# A two-helix minibinder on an XRE family transcriptional regulator

The binder covers a largely helical surface of an XRE family transcriptional regulator from Bacillota. Leucine, isoleucine and methionine side chains form a nonpolar patch near the target's N-terminus, bordered by acidic residues, tyrosines and histidines. The binder is a 66-residue minibinder that lays two helices across this surface.

Target sequence: MILTEEIENSLKNEAEIDDLLKQIHDMDFSEYIHHLFEKYHLKEADIIRKSGLERTYAYKIIRGEKGKNAKDKIYRLALAMNLTQKETNHLLSLNNAGDLYPHNARDLILLNGLLKKQTVEEVNIELYNHDLEPLKD

Starting binder: QEEEEEEEVEEDKKEEKELIFEIGDMLFEMQEDGEPSEEDMEKLRKAIRKYRKVRRRRKKRKKKKQ

Predicted complex (target, then binder):
Amino acid sequence: MILTEEIENSLKNEAEIDDLLKQIHDMDFSEYIHHLFEKYHLKEADIIRKSGLERTYAYKIIRGEKGKNAKDKIYRLALAMNLTQKETNHLLSLNNAGDLYPHNARDLILLNGLLKKQTVEEVNIELYNHDLEPLKD
Amino acid sequence: QEEEEEEEVEEDKKEEKELIFEIGDMLFEMQEDGEPSEEDMEKLRKAIRKYRKVRRRRKKRKKKKQ
Repeated sequence: MILTEEIENSLKNEAEIDDLLKQIHDMDFSEYIHHLFEKYHLKEADIIRKSGLERTYAYKIIRGEKGKNAKDKIYRLALAMNLTQKETNHLLSLNNAGDLYPHNARDLILLNGLLKKQTVEEVNIELYNHDLEPLKD
Repeated sequence: QEEEEEEEVEEDKKEEKELIFEIGDMLFEMQEDGEPSEEDMEKLRKAIRKYRKVRRRRKKRKKKKQ
């Protein structure tokens, strides 16, 4: 991580900072998403229901298992959880699933969905109205 | 009294862990957004200082228990 060296130089390298950076580096998808559940006082069953994902598969994703169409499935969870763009992109990054930036029309619709706190159904309607593929499940 | 001291150590561990996640978020945002502003760097420094204080307080309380 490029910023790591800059931060170390700026703050003087100490054993406490080395330990902090190691814990941040070792953070995985499961740890981060469970932190978000705790941060926002969310129940997994409620979020899985709102996401429209099949229950067994959704629990596998939450545990950090990789699969096909992970971007759309993680986005479904993020939308159900009312996550910000930054939190959603952090989750996507931890799963190597891409990102959500205004790179194309589809990502713009997905970003707008997060900003407006739309449901999965509302986002799928917007995708349909623009002749774009619905969120994979 | 022993039970109360264990709760204080666990509270400090939880606060410390929360700061690790917050600092991680800040670092991720800086990497994605490119060059950090001076405001962003000051926020990061403040968070790291708080992390150091919480960690040292937790270690001090753990040492008292021993």

Nothing here has been tested at the bench, so every structure and every change in binding is a computed prediction. Each round makes replacements in the binder and compares the result with the running best.

## Helix 1 and its neighbours on helix 2

Round 1 changes glycine 24 to alanine and aspartate 33 to glutamine, and computed binding goes up. Gly24 only grazes the target, whereas Ala24 rests against target Ile24. Position 33 gives up its salt bridge to target Lys86, while binder Lys17 gains one to target Glu31. The added methyl plausibly fills a small gap and steadies the helix, though the two replacements cannot be separated. Both enter the running best.

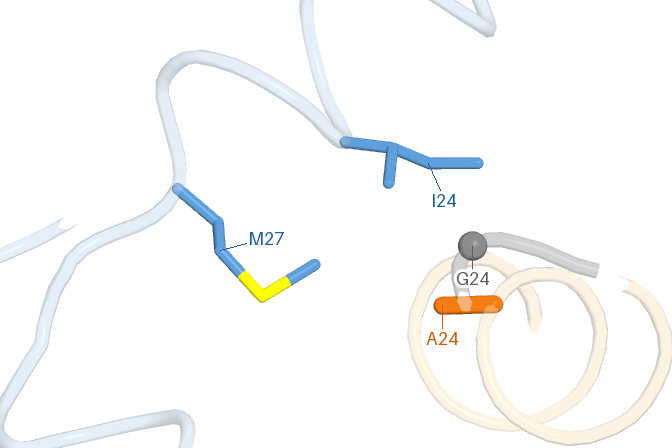
Glycine 24 to alanine beside target Ile24 and Met27, with the old side chain gray, the new one orange and target residues blue. Dashes in these pictures mark polar contacts in a single prediction; some don't hold up in repeat predictions, and the text doesn't count them.

With glutamate 16 to glycine and phenylalanine 21 to tryptophan in round 2, predicted affinity is far lower. Binder Phe21 had nestled among target Met27, Glu31, Tyr32 and His35, while Glu16 hardly reached the target. The variant finds no reliable placement, perhaps because of the larger ring, a helix loosened by glycine, or both.

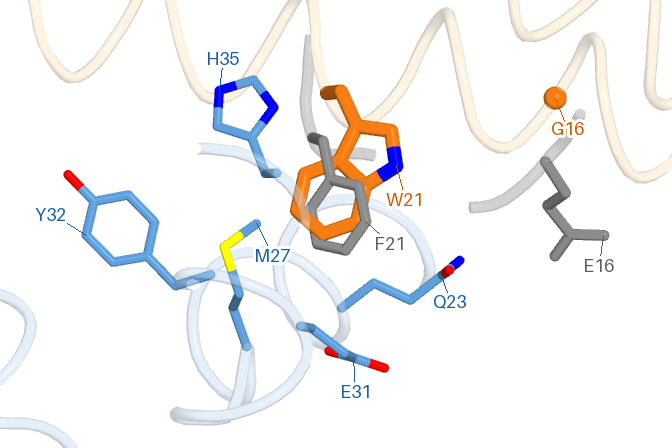
Phenylalanine 21 to tryptophan and glutamate 16 to glycine, with target Gln23, Met27, Glu31, Tyr32 and His35.

Round 3 takes isoleucine 48 to leucine and arginine 52 to tyrosine, a pairing predicted to be deleterious. Leu48 keeps target Leu11 but loses target Leu20. Arg52 had a salt bridge to target Glu14 and a hydrogen bond to the backbone of target Ala15, whereas Tyr52 only brushes target Glu16. The binder shifts, and either loss could contribute.

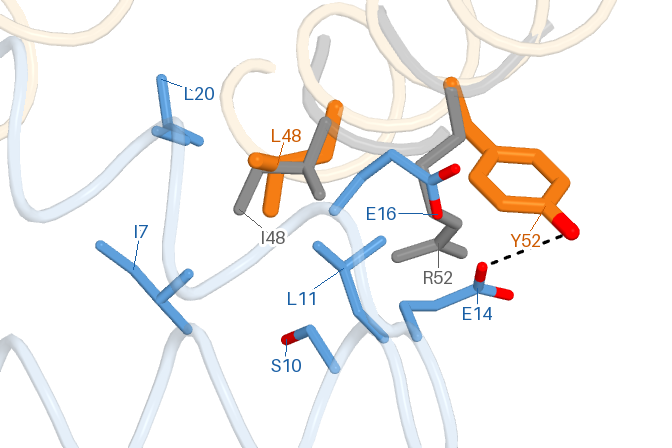
Arginine 52 to tyrosine and isoleucine 48 to leucine near target Leu11, Glu14, Glu16 and Leu20, with the old binder laid onto the new pose.

In round 4, glutamate 16 to aspartate and leucine 27 to glycine send computed binding sharply down. Binder Leu27 had leaned on target Met1 and Leu3. Neither new residue holds a lasting contact, and the binder moves. Removing a nonpolar side chain seems a likelier cause than shortening a peripheral acid.

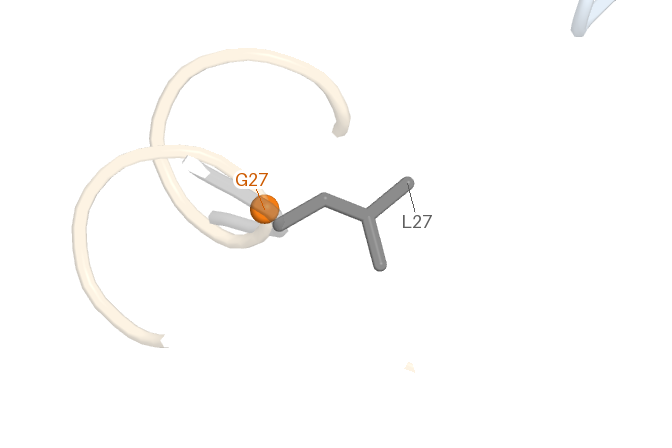
Leucine 27 to glycine, with the old binder laid onto the new pose and no target residue close enough to draw.

Round 5 makes one replacement, isoleucine 23 to tyrosine, and it is predicted to be strongly deleterious. Binder Ile23 had sat against target Leu20, and with tyrosine the complex cannot be modelled with confidence. This aliphatic patch probably lacks room for a large ring with a polar tip.

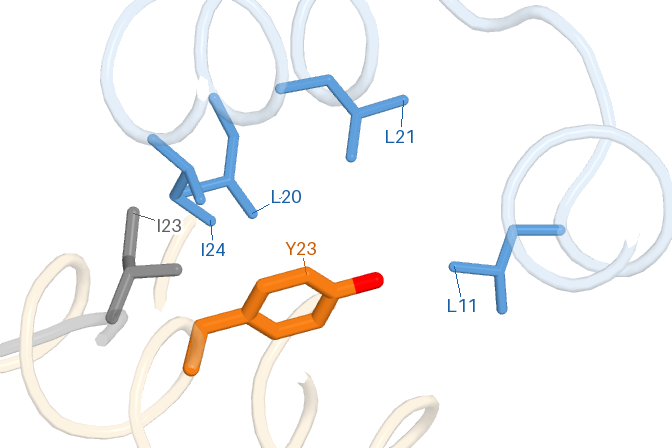
Isoleucine 23 to tyrosine among target Leu11, Leu20, Leu21 and Ile24.

Phenylalanine 28 to methionine, alone in round 6, lowers predicted affinity. The ring had touched target Met1, Lys86 and His90. Methionine retains Met1 and His90 but lets go of Lys86 as the binder shifts, suggesting that a flexible chain fills this site less well than a broad, rigid ring.

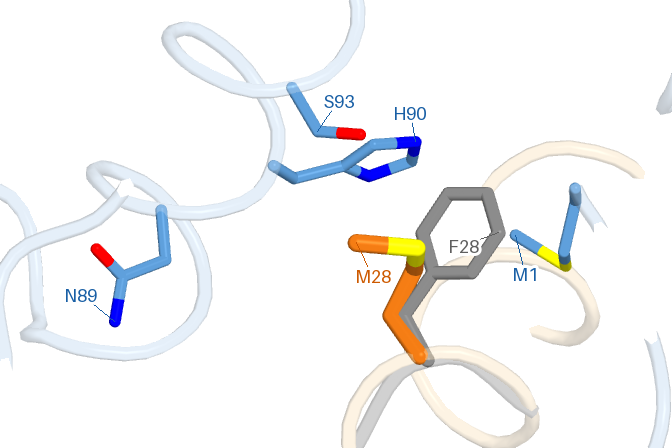
Phenylalanine 28 to methionine near target Met1, Asn89, His90 and Ser93, with the old binder laid onto the new pose.

Round 7 combines isoleucine 20 to leucine, aspartate 25 to asparagine and leucine 27 to valine. Computed binding falls steeply. Binder Asp25 had a hydrogen bond to target His35 and a salt bridge to target Lys39, and Ile20 lay against target Gln23 and Ile24. Asparagine removes the charge and valine shortens the reach toward target Leu3, but with no dependable pose the blame cannot be assigned.

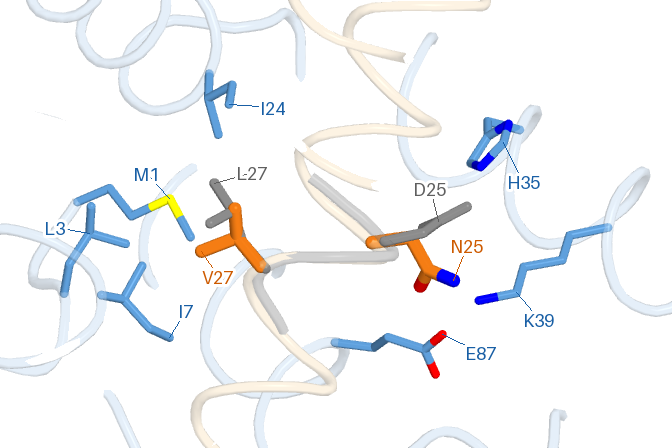
Leucine 27 to valine and aspartate 25 to asparagine near target Met1, Leu3, His35 and Lys39, with the variant laid onto the earlier pose.

## The charged and polar borders

Lysine 17 to arginine and arginine 55 to histidine make up round 8, and predicted affinity is lower. Arg17 fails to keep the lysine's salt bridge to target Glu31. Arg55 had paired with target Glu16 and Asp19, while the shorter, mostly neutral histidine meets target Lys12 in a shifted pose. Weaker pairing with the acidic border is a reasonable explanation.

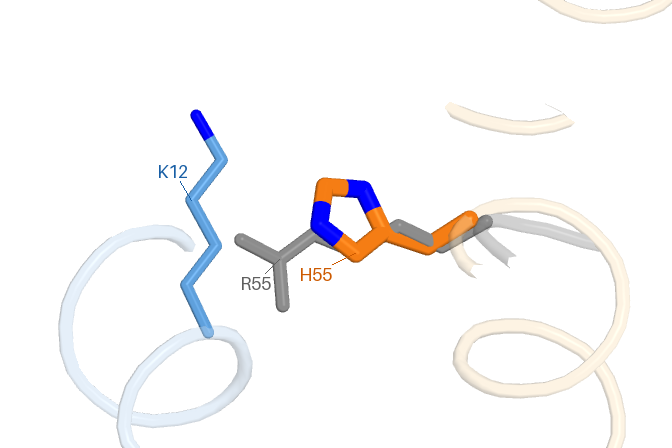
Arginine 55 to histidine beside target Lys12, with the old binder laid onto the new pose.

Round 9 brings glutamate 16 to glutamine, aspartate 25 to leucine and phenylalanine 28 to leucine, together predicted to be highly deleterious. Leu25 cannot make the aspartate's polar bonds to target His35 and Lys39, and Leu28 offers less surface than the ring that met target His90. These are inferences from the old contacts, since the variant's placement is uncertain.

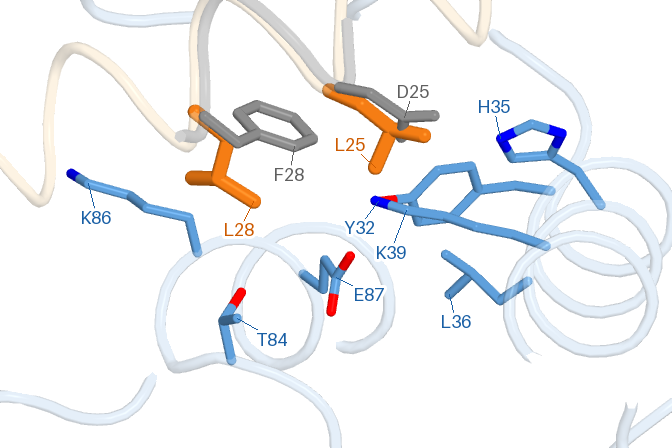
Phenylalanine 28 to leucine and aspartate 25 to leucine near target Tyr32, His35, Lys39 and Lys86, with the variant laid onto the earlier pose.

For lysine 17 to tyrosine with alanine 24 to glycine, in round 10, computed binding drops a long way. The pair removes both the charge facing target Glu31 and the methyl touching target Ile24, and no convincing complex emerges. The starting binder docks with Gly24, so glycine alone is unlikely to explain this.

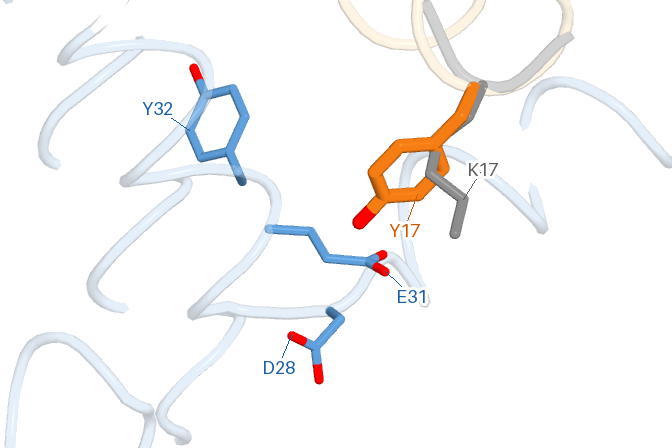
Lysine 17 to tyrosine near target Asp28, Glu31 and Tyr32, with the variant laid onto the earlier pose.

Round 11 pairs lysine 17 to tyrosine with aspartate 25 to tyrosine, and predicted affinity is much lower. Bulky neutral rings replace the partners of target Glu31 and Lys39, again leaving the pose unresolved. Crowding and lost charge are both possible causes.

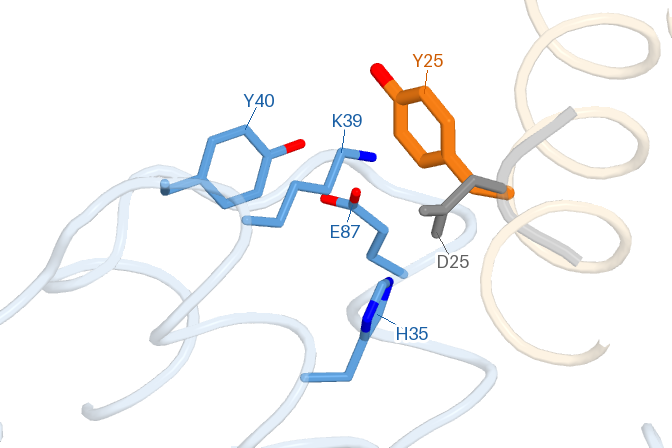
Aspartate 25 to tyrosine near target His35, Lys39, Tyr40 and Glu87, with the variant laid onto the earlier pose.

## Aromatic positions and their surroundings

In round 12, phenylalanine 28 to valine and methionine 41 to phenylalanine bring computed binding down. Val28 keeps target Lys86 but no longer reaches target Met1 or His90. Phe41 stays on target Ile7 and Ser10 and trades Leu11 for Glu6. The result fits a preference for a ring at binder position 28, although Phe41 may share the cost.

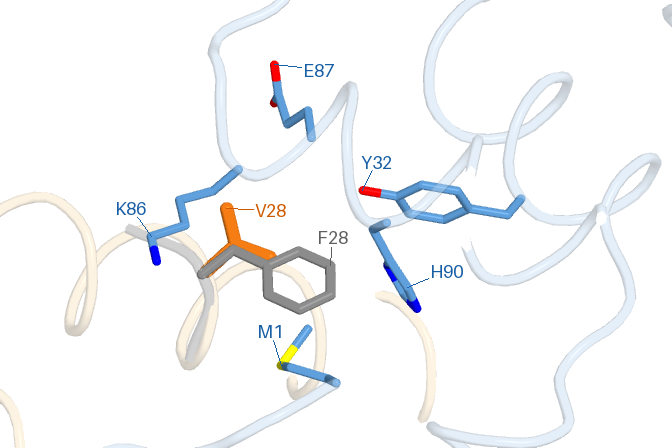
Phenylalanine 28 to valine, with target Met1, Tyr32, Lys86, Glu87 and His90.

Round 13 changes only tyrosine 51 to tryptophan, which is predicted to be beneficial. The tyrosine touched target Leu20 and hydrogen-bonded to target Gln23. Tryptophan gives up that bond but spreads over target Leu11, Glu16, Asp19 and Leu20, and this broader cover probably accounts for the gain. The binder shifts, bringing its Asp25 into a hydrogen bond with target Tyr32. Trp51 joins the running best.

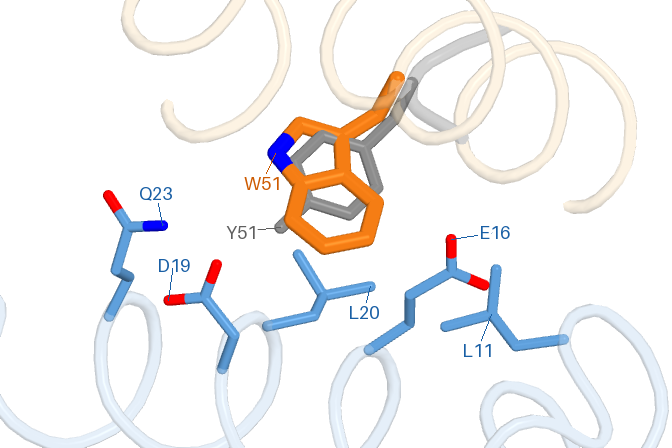
Tyrosine 51 to tryptophan among target Leu11, Glu16, Asp19, Leu20 and Gln23, with the old binder laid onto the new pose.

With phenylalanine 21 to histidine in round 14, predicted affinity is far lower. The binder adopts a different pose, in which His21 leaves the site formed by target Met27, Glu31, Tyr32 and His35 and meets target Thr4 and Glu38. Even with a new hydrogen bond to Glu38, the smaller polar ring appears to be a poor anchor.

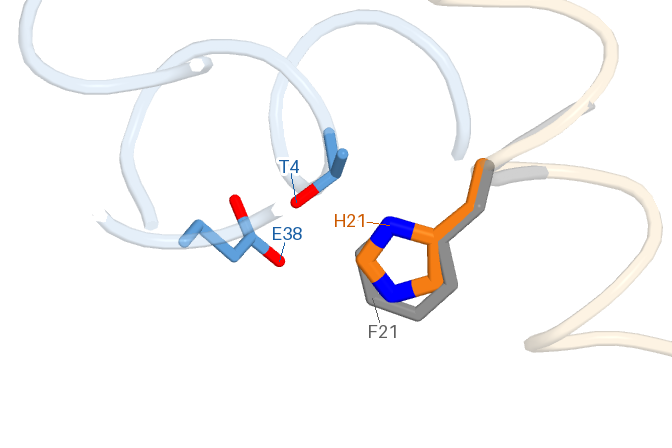
Phenylalanine 21 to histidine beside target Thr4 and Glu38, with the old binder laid onto the new pose.

Round 15 tries phenylalanine 21 to tryptophan with leucine 27 to lysine, and computed binding goes down heavily. Trp21 keeps the phenylalanine's neighbours, so its contacts do not explain the drop. Lys27 holds target Leu3 but loses target Ile24, and a charge on this nonpolar patch may be costly. Tryptophan remains suspect too, given round 2.

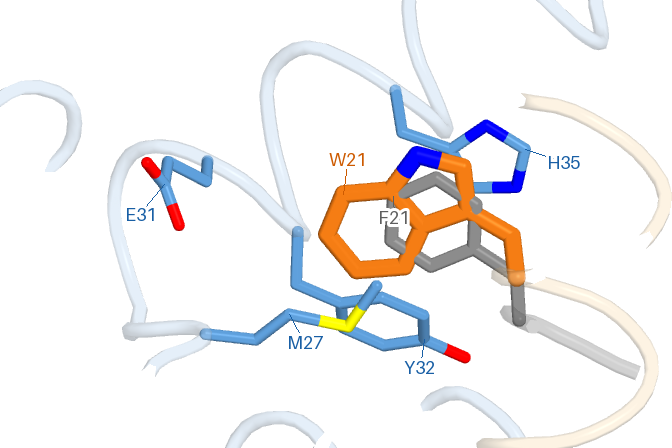
Phenylalanine 21 to tryptophan among target Met27, Glu31, Tyr32 and His35.

## Across both helices

Round 16 introduces glutamate 8 to leucine, isoleucine 20 to threonine and arginine 52 to isoleucine. Predicted affinity is higher. Position 8 has no persistent target contact before or after. Binder position 20 moves from target Gln23 to Leu20, and position 52 from target Leu11 and Glu16 to Asn13. Binder Ile23 and Ala24 both settle against target Ile24, which suggests closer nonpolar packing, though no single replacement can be credited. All three pass into the running best.

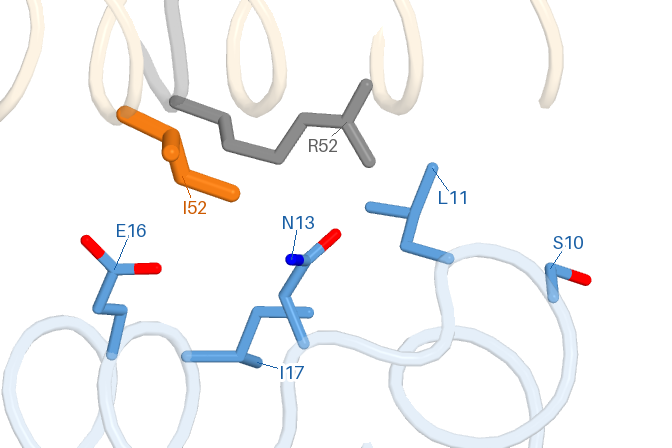
Arginine 52 to isoleucine near target Ser10, Leu11, Asn13, Glu16 and Ile17.

Lysine 17 to arginine, phenylalanine 28 to lysine and tryptophan 51 to glutamine, in round 17, are predicted to be severely deleterious. Arg17 gains a salt bridge to target Glu38. However, Lys28 keeps target His90 while losing Asn89 and Ser93, and Gln51 keeps target Leu20 while losing Glu16. Binder Arg55 also parts from target Asp19. The new ion pair apparently cannot make up for the missing rings.

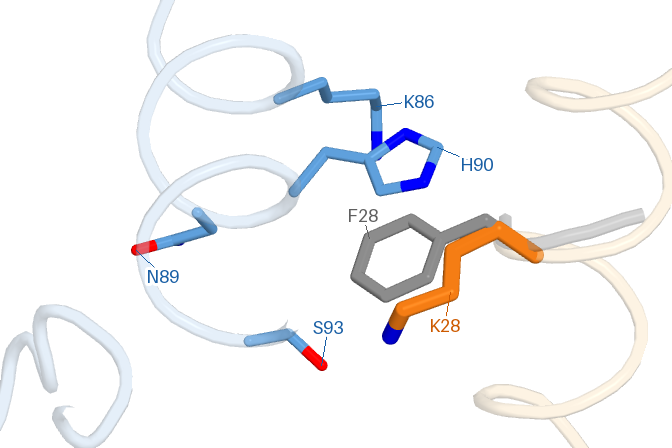
Phenylalanine 28 to lysine, with target Lys86, Asn89, His90 and Ser93.

## What this surface asks of a binder

The best design overall comes from round 16 and carries Leu8, Thr20, Ala24, Gln33, Trp51 and Ile52. Its predicted affinity is far higher than that of the starting binder, and its interface is modelled with confidence.

Final binder: QEEEEEELVEEDKKEEKELTFEIADMLFEMQEQGEPSEEDMEKLRKAIRKWIKVRRRRKKRKKKKQ

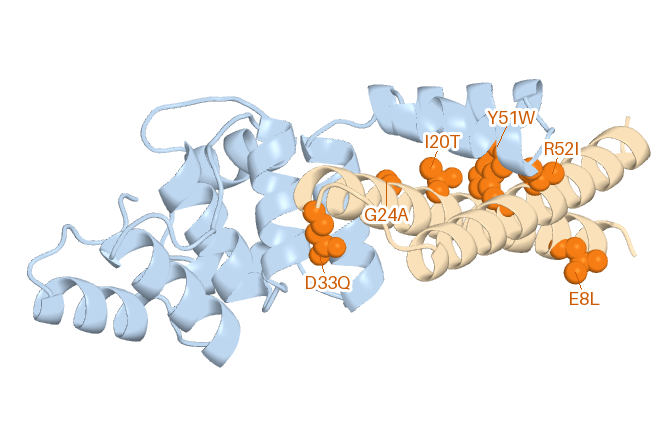
The final complex, with the target pale blue, the binder pale orange and side chains that differ from the start as orange spheres.

The predictions favor three aromatic anchors on the binder, each supported by a single replacement: Phe21 against target Met27, Glu31, Tyr32 and His35; Phe28 against target Asn89, His90 and Ser93; and Trp51 over target Glu16 and Leu20. They also favor aliphatic side chains at binder positions 23, 24, 27 and 48, covering target Ile7, Leu11, Leu20 and Ile24, although only Ile23 is tested alone.

Around this core, the preferred model has binder Asp25 hydrogen-bonded to target Tyr32 and His90, and Glu32 to target Tyr101. Salt bridges join binder Glu29 to target Lys86, Arg55 to target Asp19 and Arg56 to target Glu16. Not every charge seems necessary, since Asp33 and Arg52 both disappear in rounds where computed binding rises.

The predictions argue against histidine at binder position 21, tyrosine at 23 and giving up the ring at 28. With less certainty, because other replacements come along, they also disfavor tryptophan at 21, removing the acid at 25, and shrinking or charging Leu27.